Designing an antibody Fv against a TACK group transcription elongation factor

The binder covers a surface with three parts: an exposed stretch of strand, a neighboring cluster of loops, and a helix with a short tail at the end of the chain. This surface belongs to a transcription elongation factor from the TACK group of archaea, and the sequence shown may be just one domain of it. All structures and outcomes here are computed rather than measured, so read every effect on binding as a prediction.

Target: MCIVGRRRRKKIVKVYKPKIPKIFTCPVCGSKSLNITINRKDGNAYVKCANCKLEWSTNVKSYEETIDIYHKLFDEYIDRLE

Starting design: VH: EVKLLESGGGLVQPGGSQKLSCAASGFPVSSYTMSWVRQAPGKGLEWIGEIRVEGGATNYTPSLKDKFIISRDNAKNTLYLQMSKVRSEDTALYYCARGSALGLEYWGQGTTLTVSS VL: DIVMTQAAFSNPVTLGTSASISCRSSKSLFREGHATLLYWYLQKPGQSPQLLIYQVSRRLSGVPDRFSSSGSGTDFTLRISRVEAEDVGVYYCAQDSYTPLTFGGGTKLEIK

The predicted pose of the binder on its target:
Amino acid sequence: MCIVGRRRRKKIVKVYKPKIPKIFTCPVCGSKSLNITINRKDGNAYVKCANCKLEWSTNVKSYEETIDIYHKLFDEYIDRLE
Amino acid sequence: EVKLLESGGGLVQPGGSQKLSCAASGFPVSSYTMSWVRQAPGKGLEWIGEIRVEGGATNYTPSLKDKFIISRDNAKNTLYLQMSKVRSEDTALYYCARGSALGLEYWGQGTTLTVSS
Amino acid sequence: DIVMTQAAFSNPVTLGTSASISCRSSKSLFREGHATLLYWYLQKPGQSPQLLIYQVSRRLSGVPDRFSSSGSGTDFTLRISRVEAEDVGVYYCAQDSYTPLTFGGGTKLEIK
């Protein structure tokens, strides 16, 4: 595993995909409390708000990242709340 | 279009077991918290429990916990309520409902369980 | 378990006037850092329940603005202005701030 963050001087590093979930703003309650976790083994992404009851999952393609799941949340969940 | 259809009610003997089904269409049951709610004749609503999205964790009303098991079959897109040792007080209309951040937004029409005495 | 208390009947109302339905919880529904998960459902005669209000005061899309709700802590009120015949039914408050989710006993709205 090799190459991370080489900018000015080269270090020997393995290249890893970032796995750090980023906290997102919950579109329902407005708090910075939305967690998005991708499970590549089961092929699903999980969305959960720590402040309210928002909880959702969707299938994830191998190339999708948490920002892509955040956009799916709007297209497939938020925009369909009626 | 989101739809929920309960089935499996009918007449059962006291002490028996029964399994209710909730067929979902328009969404995957694996993507949402799903709940069972019942209503005895002429009475109010009683939440039985839920099955959550991640890990399939379940929560129950504590007094009902040992009587009911909530499960789902993602391939059949179906939610289940397994009941054991039924009594006359379990006579009710049983609803399934889909949860969201907004509450229980979608409800089925319910299926009636009648426990004979 | 949190007990949600409602009167079984509202005072009967004349069409076009206002109705008010109270709901009280046995424990404060406030939790620091969390939304207050207080809901109102309507069950019209012969129908499944329908969600009207979530998070104390937010109307579900499609619910008329003559429905409003307020409250905090233990005391919550649903107000219906300009009551219409279609508003007849049983109104349930519910909380999910603490597991298990609990409904009130329901308040039947009656027209004079």

Residues are numbered sequentially along each chain, not by an antibody numbering scheme. Binder residues carry the label VH or VL. At the start, the first two CDR loops of VH lie along target strand residues E55 to S57. VL CDR-L1 meets the target loop around N51 and K53, while VH CDR-H3 and VL CDR-L2 approach the helix and tail, from target Y77 to E82. Each round tests a substitution against the working design, meaning the best one so far.

Round 1. What does VH S100D, in CDR-H3, do to the interaction with the target?

Result: It is predicted to tighten the interaction. The serine only grazes target K53 and Y77. The aspartate packs against Y77, hydrogen-bonds to it and forms a salt bridge with target R80, so a carboxylate appears well suited to this face of the helix. Nearby contacts shift too: VH Y32 leaves target Y77 for E76, and VH A101 gains contact with target C52, while VH E54 loses a backbone hydrogen bond to target E55. S100D enters the working design.

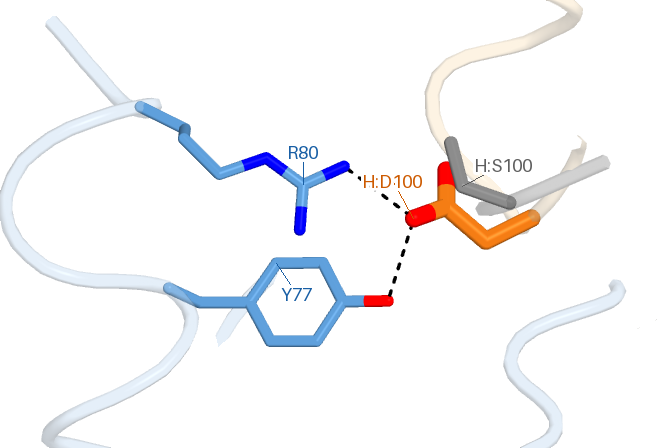
VH S100D beside target Y77 and R80, with the old side chain in gray, the new one in orange and target residues in blue. Each close-up shows one of several predicted models, with close polar atoms joined by dashes; the text follows the consensus of the predictions, so the two can differ.

Round 2. What is the verdict on VL R58S, in CDR-L2?

Result: Strongly detrimental, by prediction. The arginine hydrogen-bonds to the backbone of target V28, and serine is probably too short to reach it. The variant cannot be placed reliably on the target, so its new contacts are unknown. VL R58 stays.

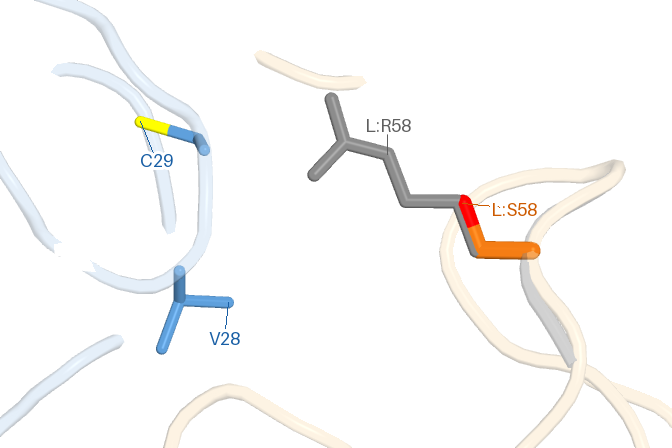
VL R58S, laid onto the earlier design's pose, with target V28 and C29.

Round 3. Does the VL R58L variant outperform the working design in binding the target?

Result: No, it is predicted to underperform by a wide margin. Again the model finds no dependable binding position. Leucine offers more bulk than serine, but its side chain cannot donate a hydrogen bond. Together, the two variants suggest that the position needs both reach and a polar tip to engage the backbone of target V28. The arginine is kept.

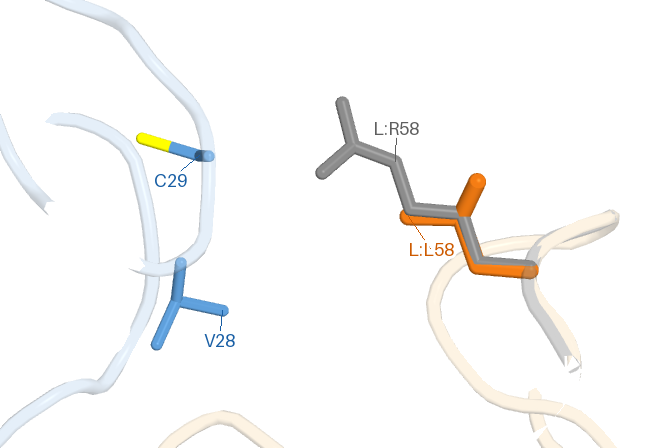
VL R58L, superimposed on the earlier design's pose, with target V28 and C29.

Round 4. What does VL S61K, in CDR-L2, do to affinity for the target?

Result: It raises the predicted affinity. In the working design, the serine rests against target R80. The lysine lies along target R80, L81 and E82 and hydrogen-bonds to the backbone of D79. Carbonyls at the end of a helix often lack partners, and a long side chain ending in an amine can supply one, which may explain the gain. Although acidic residues are close by, no salt bridge appears. S61K is carried forward.

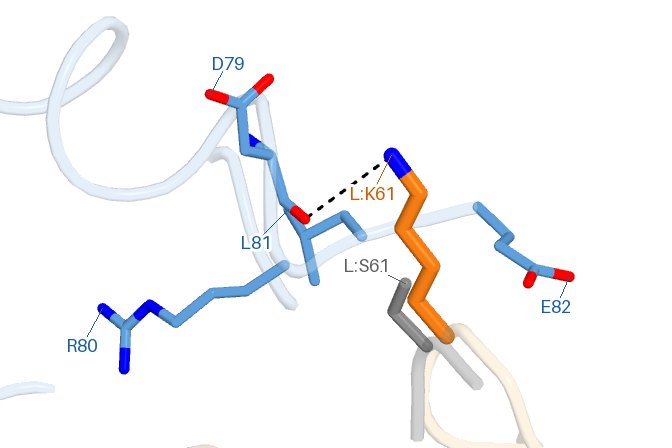
VL S61K with target D79, R80, L81 and E82.

Round 5. Is VH L102F, in CDR-H3, likely to hurt the interaction?

Result: No, it is predicted to help. Leucine and phenylalanine touch the same target residues, V28, Y77, R80 and L81, which form a largely nonpolar patch where a loop meets the helix and tail. The broader aromatic ring probably fills this space more completely. VH Y32 also gains a hydrogen bond to target R80. L102F joins the working design.

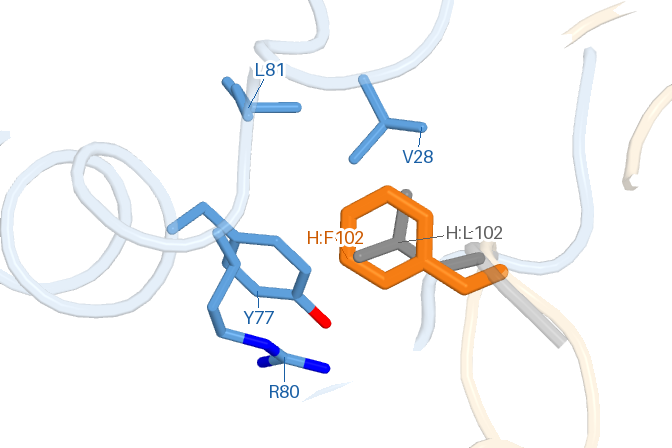
VH L102F among target V28, Y77, R80 and L81.

Round 6. How does VH E54T, in CDR-H2, affect the interaction?

Result: Nothing notable happens, and the predicted interaction holds. The glutamate packs against target Y46 on the strand surface, whereas the shorter threonine only brushes Y46 and E55. Giving up both the charge and some packing costs little, which suggests that this contact is peripheral. The working design keeps VH E54.

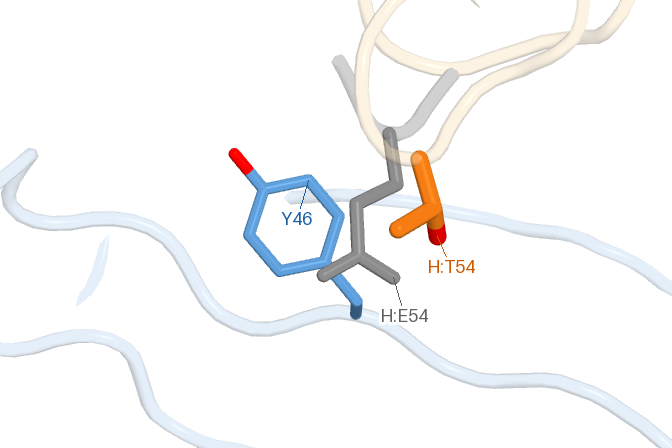
VH E54T next to target Y46.

Round 7. And the verdict on VH E54L?

Result: Neutral in the prediction. Leucine retains the glutamate's contact with target Y46 and also reaches target N44 and S57. Touching more residues does not necessarily make a better design: acidic, small polar and hydrophobic side chains all fare about equally here. The substitution is not adopted.

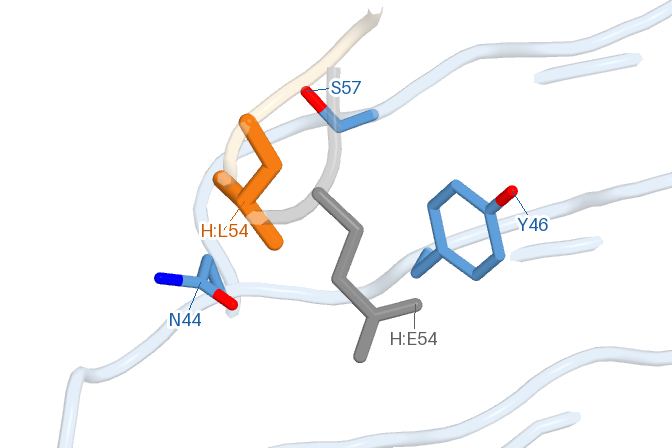
VH E54L with target N44, Y46 and S57.

Round 8. Is it fair to say that VH A101I, in CDR-H3, binds better than the working design?

Result: No, it is predicted to bind far worse. The alanine sits against target V28 and L54. Isoleucine keeps these contacts and adds target C52 and K53, but its neighbors pay for it. VH D100 stops packing on target Y77, VH F102 loses target V28, and VL A35 loses a backbone hydrogen bond to target N51. The likely explanation is that the branched side chain is too large for the space and displaces the surrounding loops. VH A101 remains.

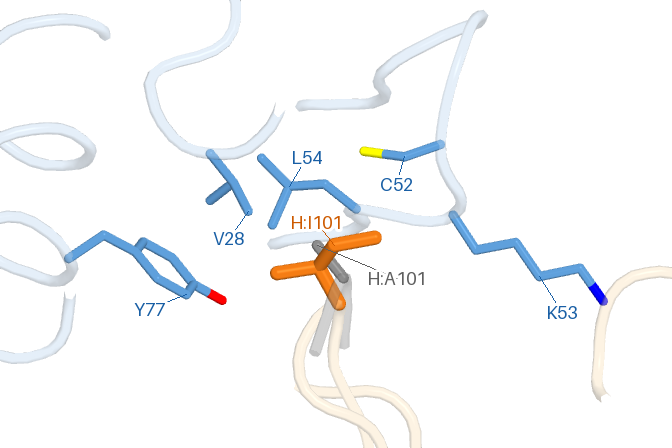
VH A101I with target V28, C52, K53, L54 and Y77.

Round 9. What happens to affinity with VH S31Q, in CDR-H1?

Result: The predicted affinity stays about the same. The serine pairs backbone to backbone with target S57, and its side chain also hydrogen-bonds to that residue's backbone. Glutamine preserves this arrangement and adds packing against target W56, with no evident benefit. VH S31 is retained.

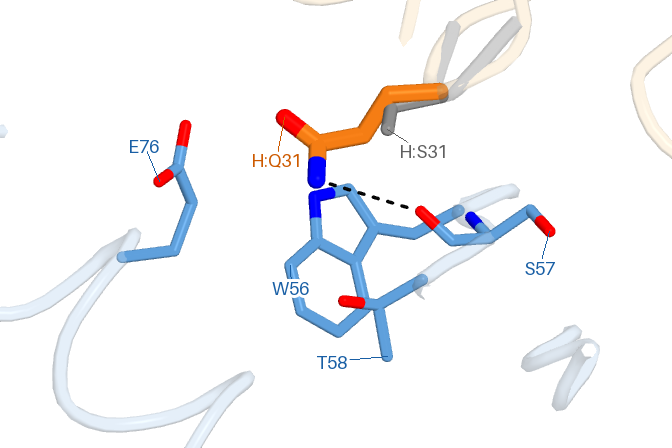
VH S31Q with target W56, S57, T58 and E76.

Round 10. Would you expect VH D100L to weaken the interaction?

Result: Yes, it is predicted to weaken it. Leucine gives up the aspartate's hydrogen bond and packing with target Y77, along with the salt bridge to R80, and rests against target K53 instead. VH Y32 also switches a hydrogen bond from target R80 to W56. New packing by VH E105 on target R80 and VL Q55 on target C29 apparently does not compensate for the lost polar contacts. The aspartate stays.

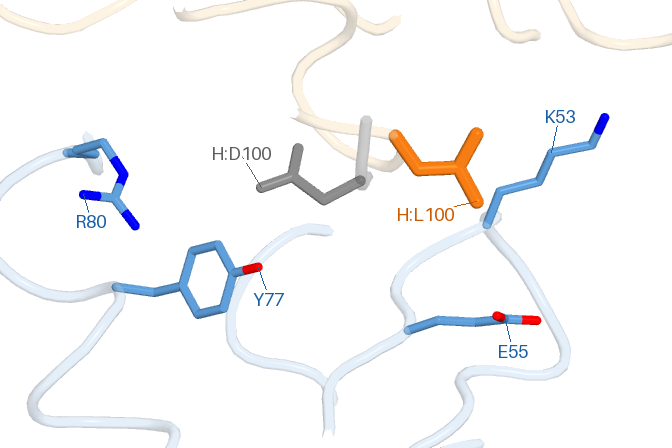
VH D100L with target K53, E55, Y77 and R80.

Round 11. What does VL A35P, in CDR-L1, do to the interaction?

Result: It loosens the modeled interaction. The alanine packs against target N51 and hydrogen-bonds to it through its backbone. Proline packs against target N51 and C52, but those hydrogen bonds disappear, and the adjacent VL H34 moves its own from the backbone of target A50 to that of N51. Proline has no backbone NH and restricts the shape of a loop, and either property could account for the loss. The working design is unchanged.

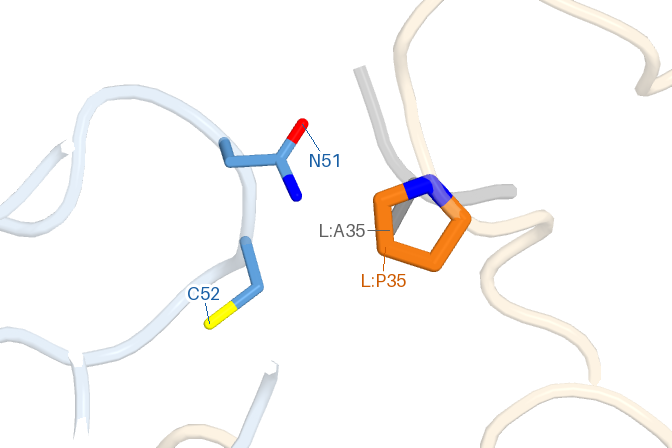
VL A35P beside target N51 and C52.

Round 12. What is the verdict on VH R98S, at the base of CDR-H3?

Result: It is predicted to be detrimental. The arginine sits near target R80, so removing it might seem to relieve a repulsion between positive charges. Yet serine makes no lasting contact with the target, and VH D100 loses its packing against target Y77. The arginine may help hold CDR-H3 in shape, though the target contacts alone do not establish this. VH R98 is kept.

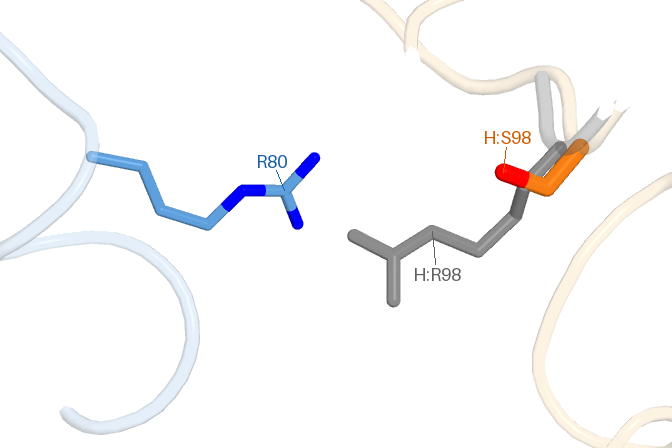
VH R98S near target R80.

Round 13. Does the VH D100A variant outperform the working design?

Result: No, its predicted binding is weaker. Like leucine, alanine touches target K53 and forfeits the contacts with Y77 and R80, and VH Y32 again trades target R80 for W56. In CDR-H2, VH V53 gains a backbone hydrogen bond to target E55 and VH E54 gains a salt bridge with target K48, but these are not enough. Since serine, leucine and alanine all trail aspartate, the carboxylate seems to matter more than size. VH D100 stays.

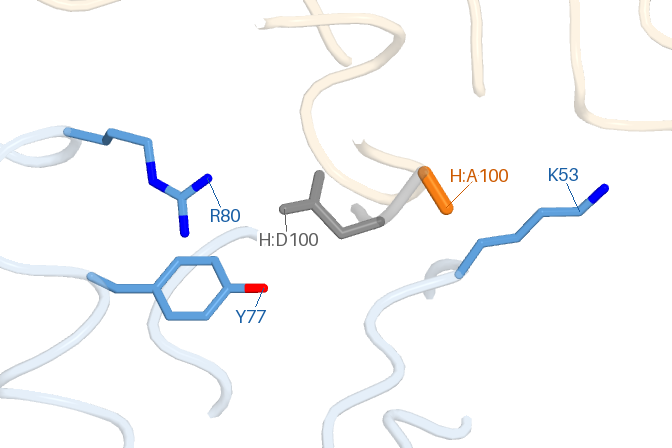
VH D100A with target K53, Y77 and R80.

Round 14. What does VH S31G do to affinity?

Result: It reduces the predicted affinity. Glycine still pairs with the backbone of target S57, but the hydrogen bond from the side chain is gone. VH Y32 exchanges its bond to target R80 for one to W56, and VL K61 gains some packing on target D79. Serine and glutamine both supply the missing bond, so a polar side chain probably helps here, although glycine's extra flexibility could also contribute. The serine remains.

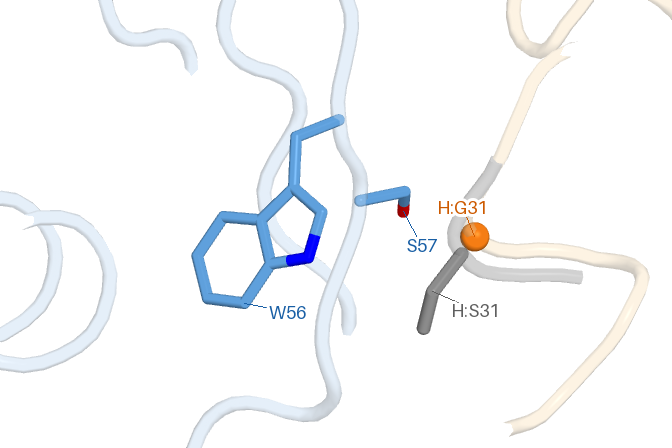
VH S31G with target W56 and S57.

Round 15. Is VL A35K likely to hurt the interaction?

Result: No, the predicted interaction is about the same. Lysine gives up the alanine's packing and some hydrogen bonding with target N51, and packs against target C29 and C52 instead. Unlike proline, it preserves the backbone-to-backbone bond with N51, which suggests that the main chain matters most at this position. The working design keeps VL A35.

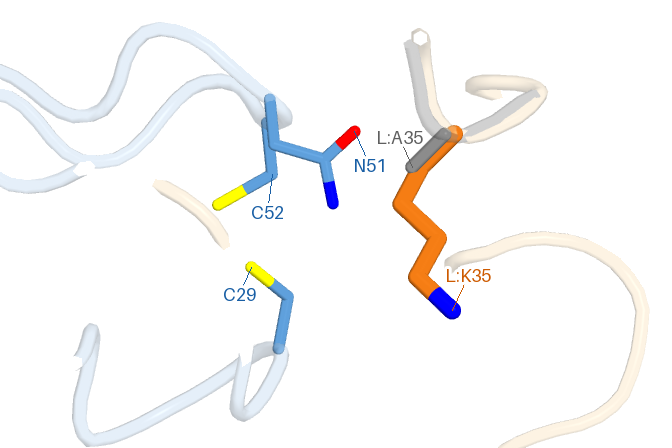
VL A35K with target C29, N51 and C52.

Round 16. How does VH S30D, in CDR-H1, affect the interaction?

Result: The modeled interaction holds, with no notable change. The serine makes only glancing contact with target S57. With aspartate, the backbone at this position hydrogen-bonds to S57, and VH V53 gains a backbone bond to target E55. The new carboxylate finds no target partner, and the added bonds bring no clear advantage. The substitution is not adopted.

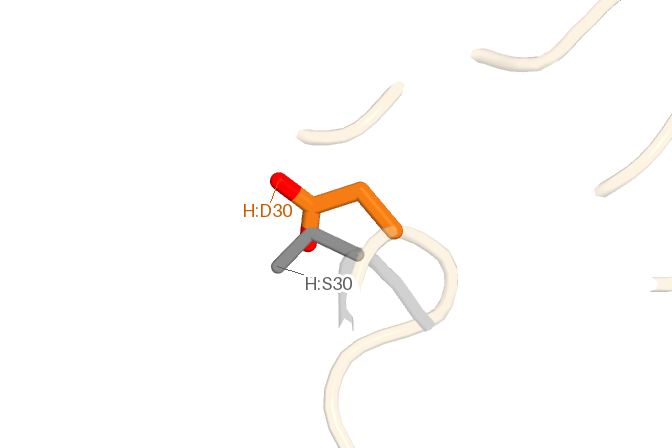
Close-up of VH S30D, with no target residue near enough to be drawn.

The best design overall combines VH S100D + VH L102F + VL S61K. It is predicted to bind far better than the starting design, and its interface is modeled with confidence.

Final design: VH: EVKLLESGGGLVQPGGSQKLSCAASGFPVSSYTMSWVRQAPGKGLEWIGEIRVEGGATNYTPSLKDKFIISRDNAKNTLYLQMSKVRSEDTALYYCARGDAFGLEYWGQGTTLTVSS VL: DIVMTQAAFSNPVTLGTSASISCRSSKSLFREGHATLLYWYLQKPGQSPQLLIYQVSRRLKGVPDRFSSSGSGTDFTLRISRVEAEDVGVYYCAQDSYTPLTFGGGTKLEIK

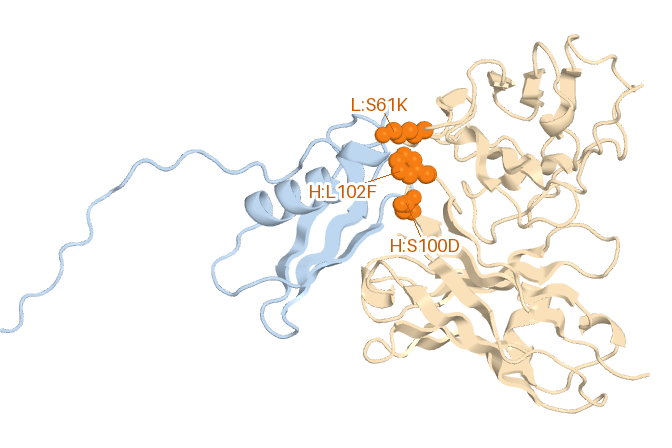
The whole final complex, with the target in pale blue, the binder in pale orange and the side chains that differ from the start as orange spheres.

What does this target want from a binder? The predictions favor a close fit to its helix and tail, where all the gains arise. They favor aspartate at VH 100 to engage target Y77 and R80, an aromatic ring at VH 102 against target V28, Y77, R80 and L81, and lysine at VL 61 to reach the backbone of target D79. Around these, they favor a small side chain at VH 101, arginine at VL 58 for the backbone of target V28, and arginine at VH 98 despite the nearby positive charge.

Along the target's strand and loops, the predictions favor preserving hydrogen bonds, with a polar side chain at VH 31 for target S57 and a backbone at VL 35 that can pair with target N51. The modeled interface also includes salt bridges from VH R52 to target E55 and from VH E50 and VL D96 to target K53, though no round tests them. VH 30 and VH 54 tolerate the substitutions tried without predicted gain. The changes to avoid, on these predictions, are bulk at VH 101 and loss of the arginine at VL 58 above all, followed by loss of the carboxylate at VH 100, serine at VH 98, glycine at VH 31 and proline at VL 35.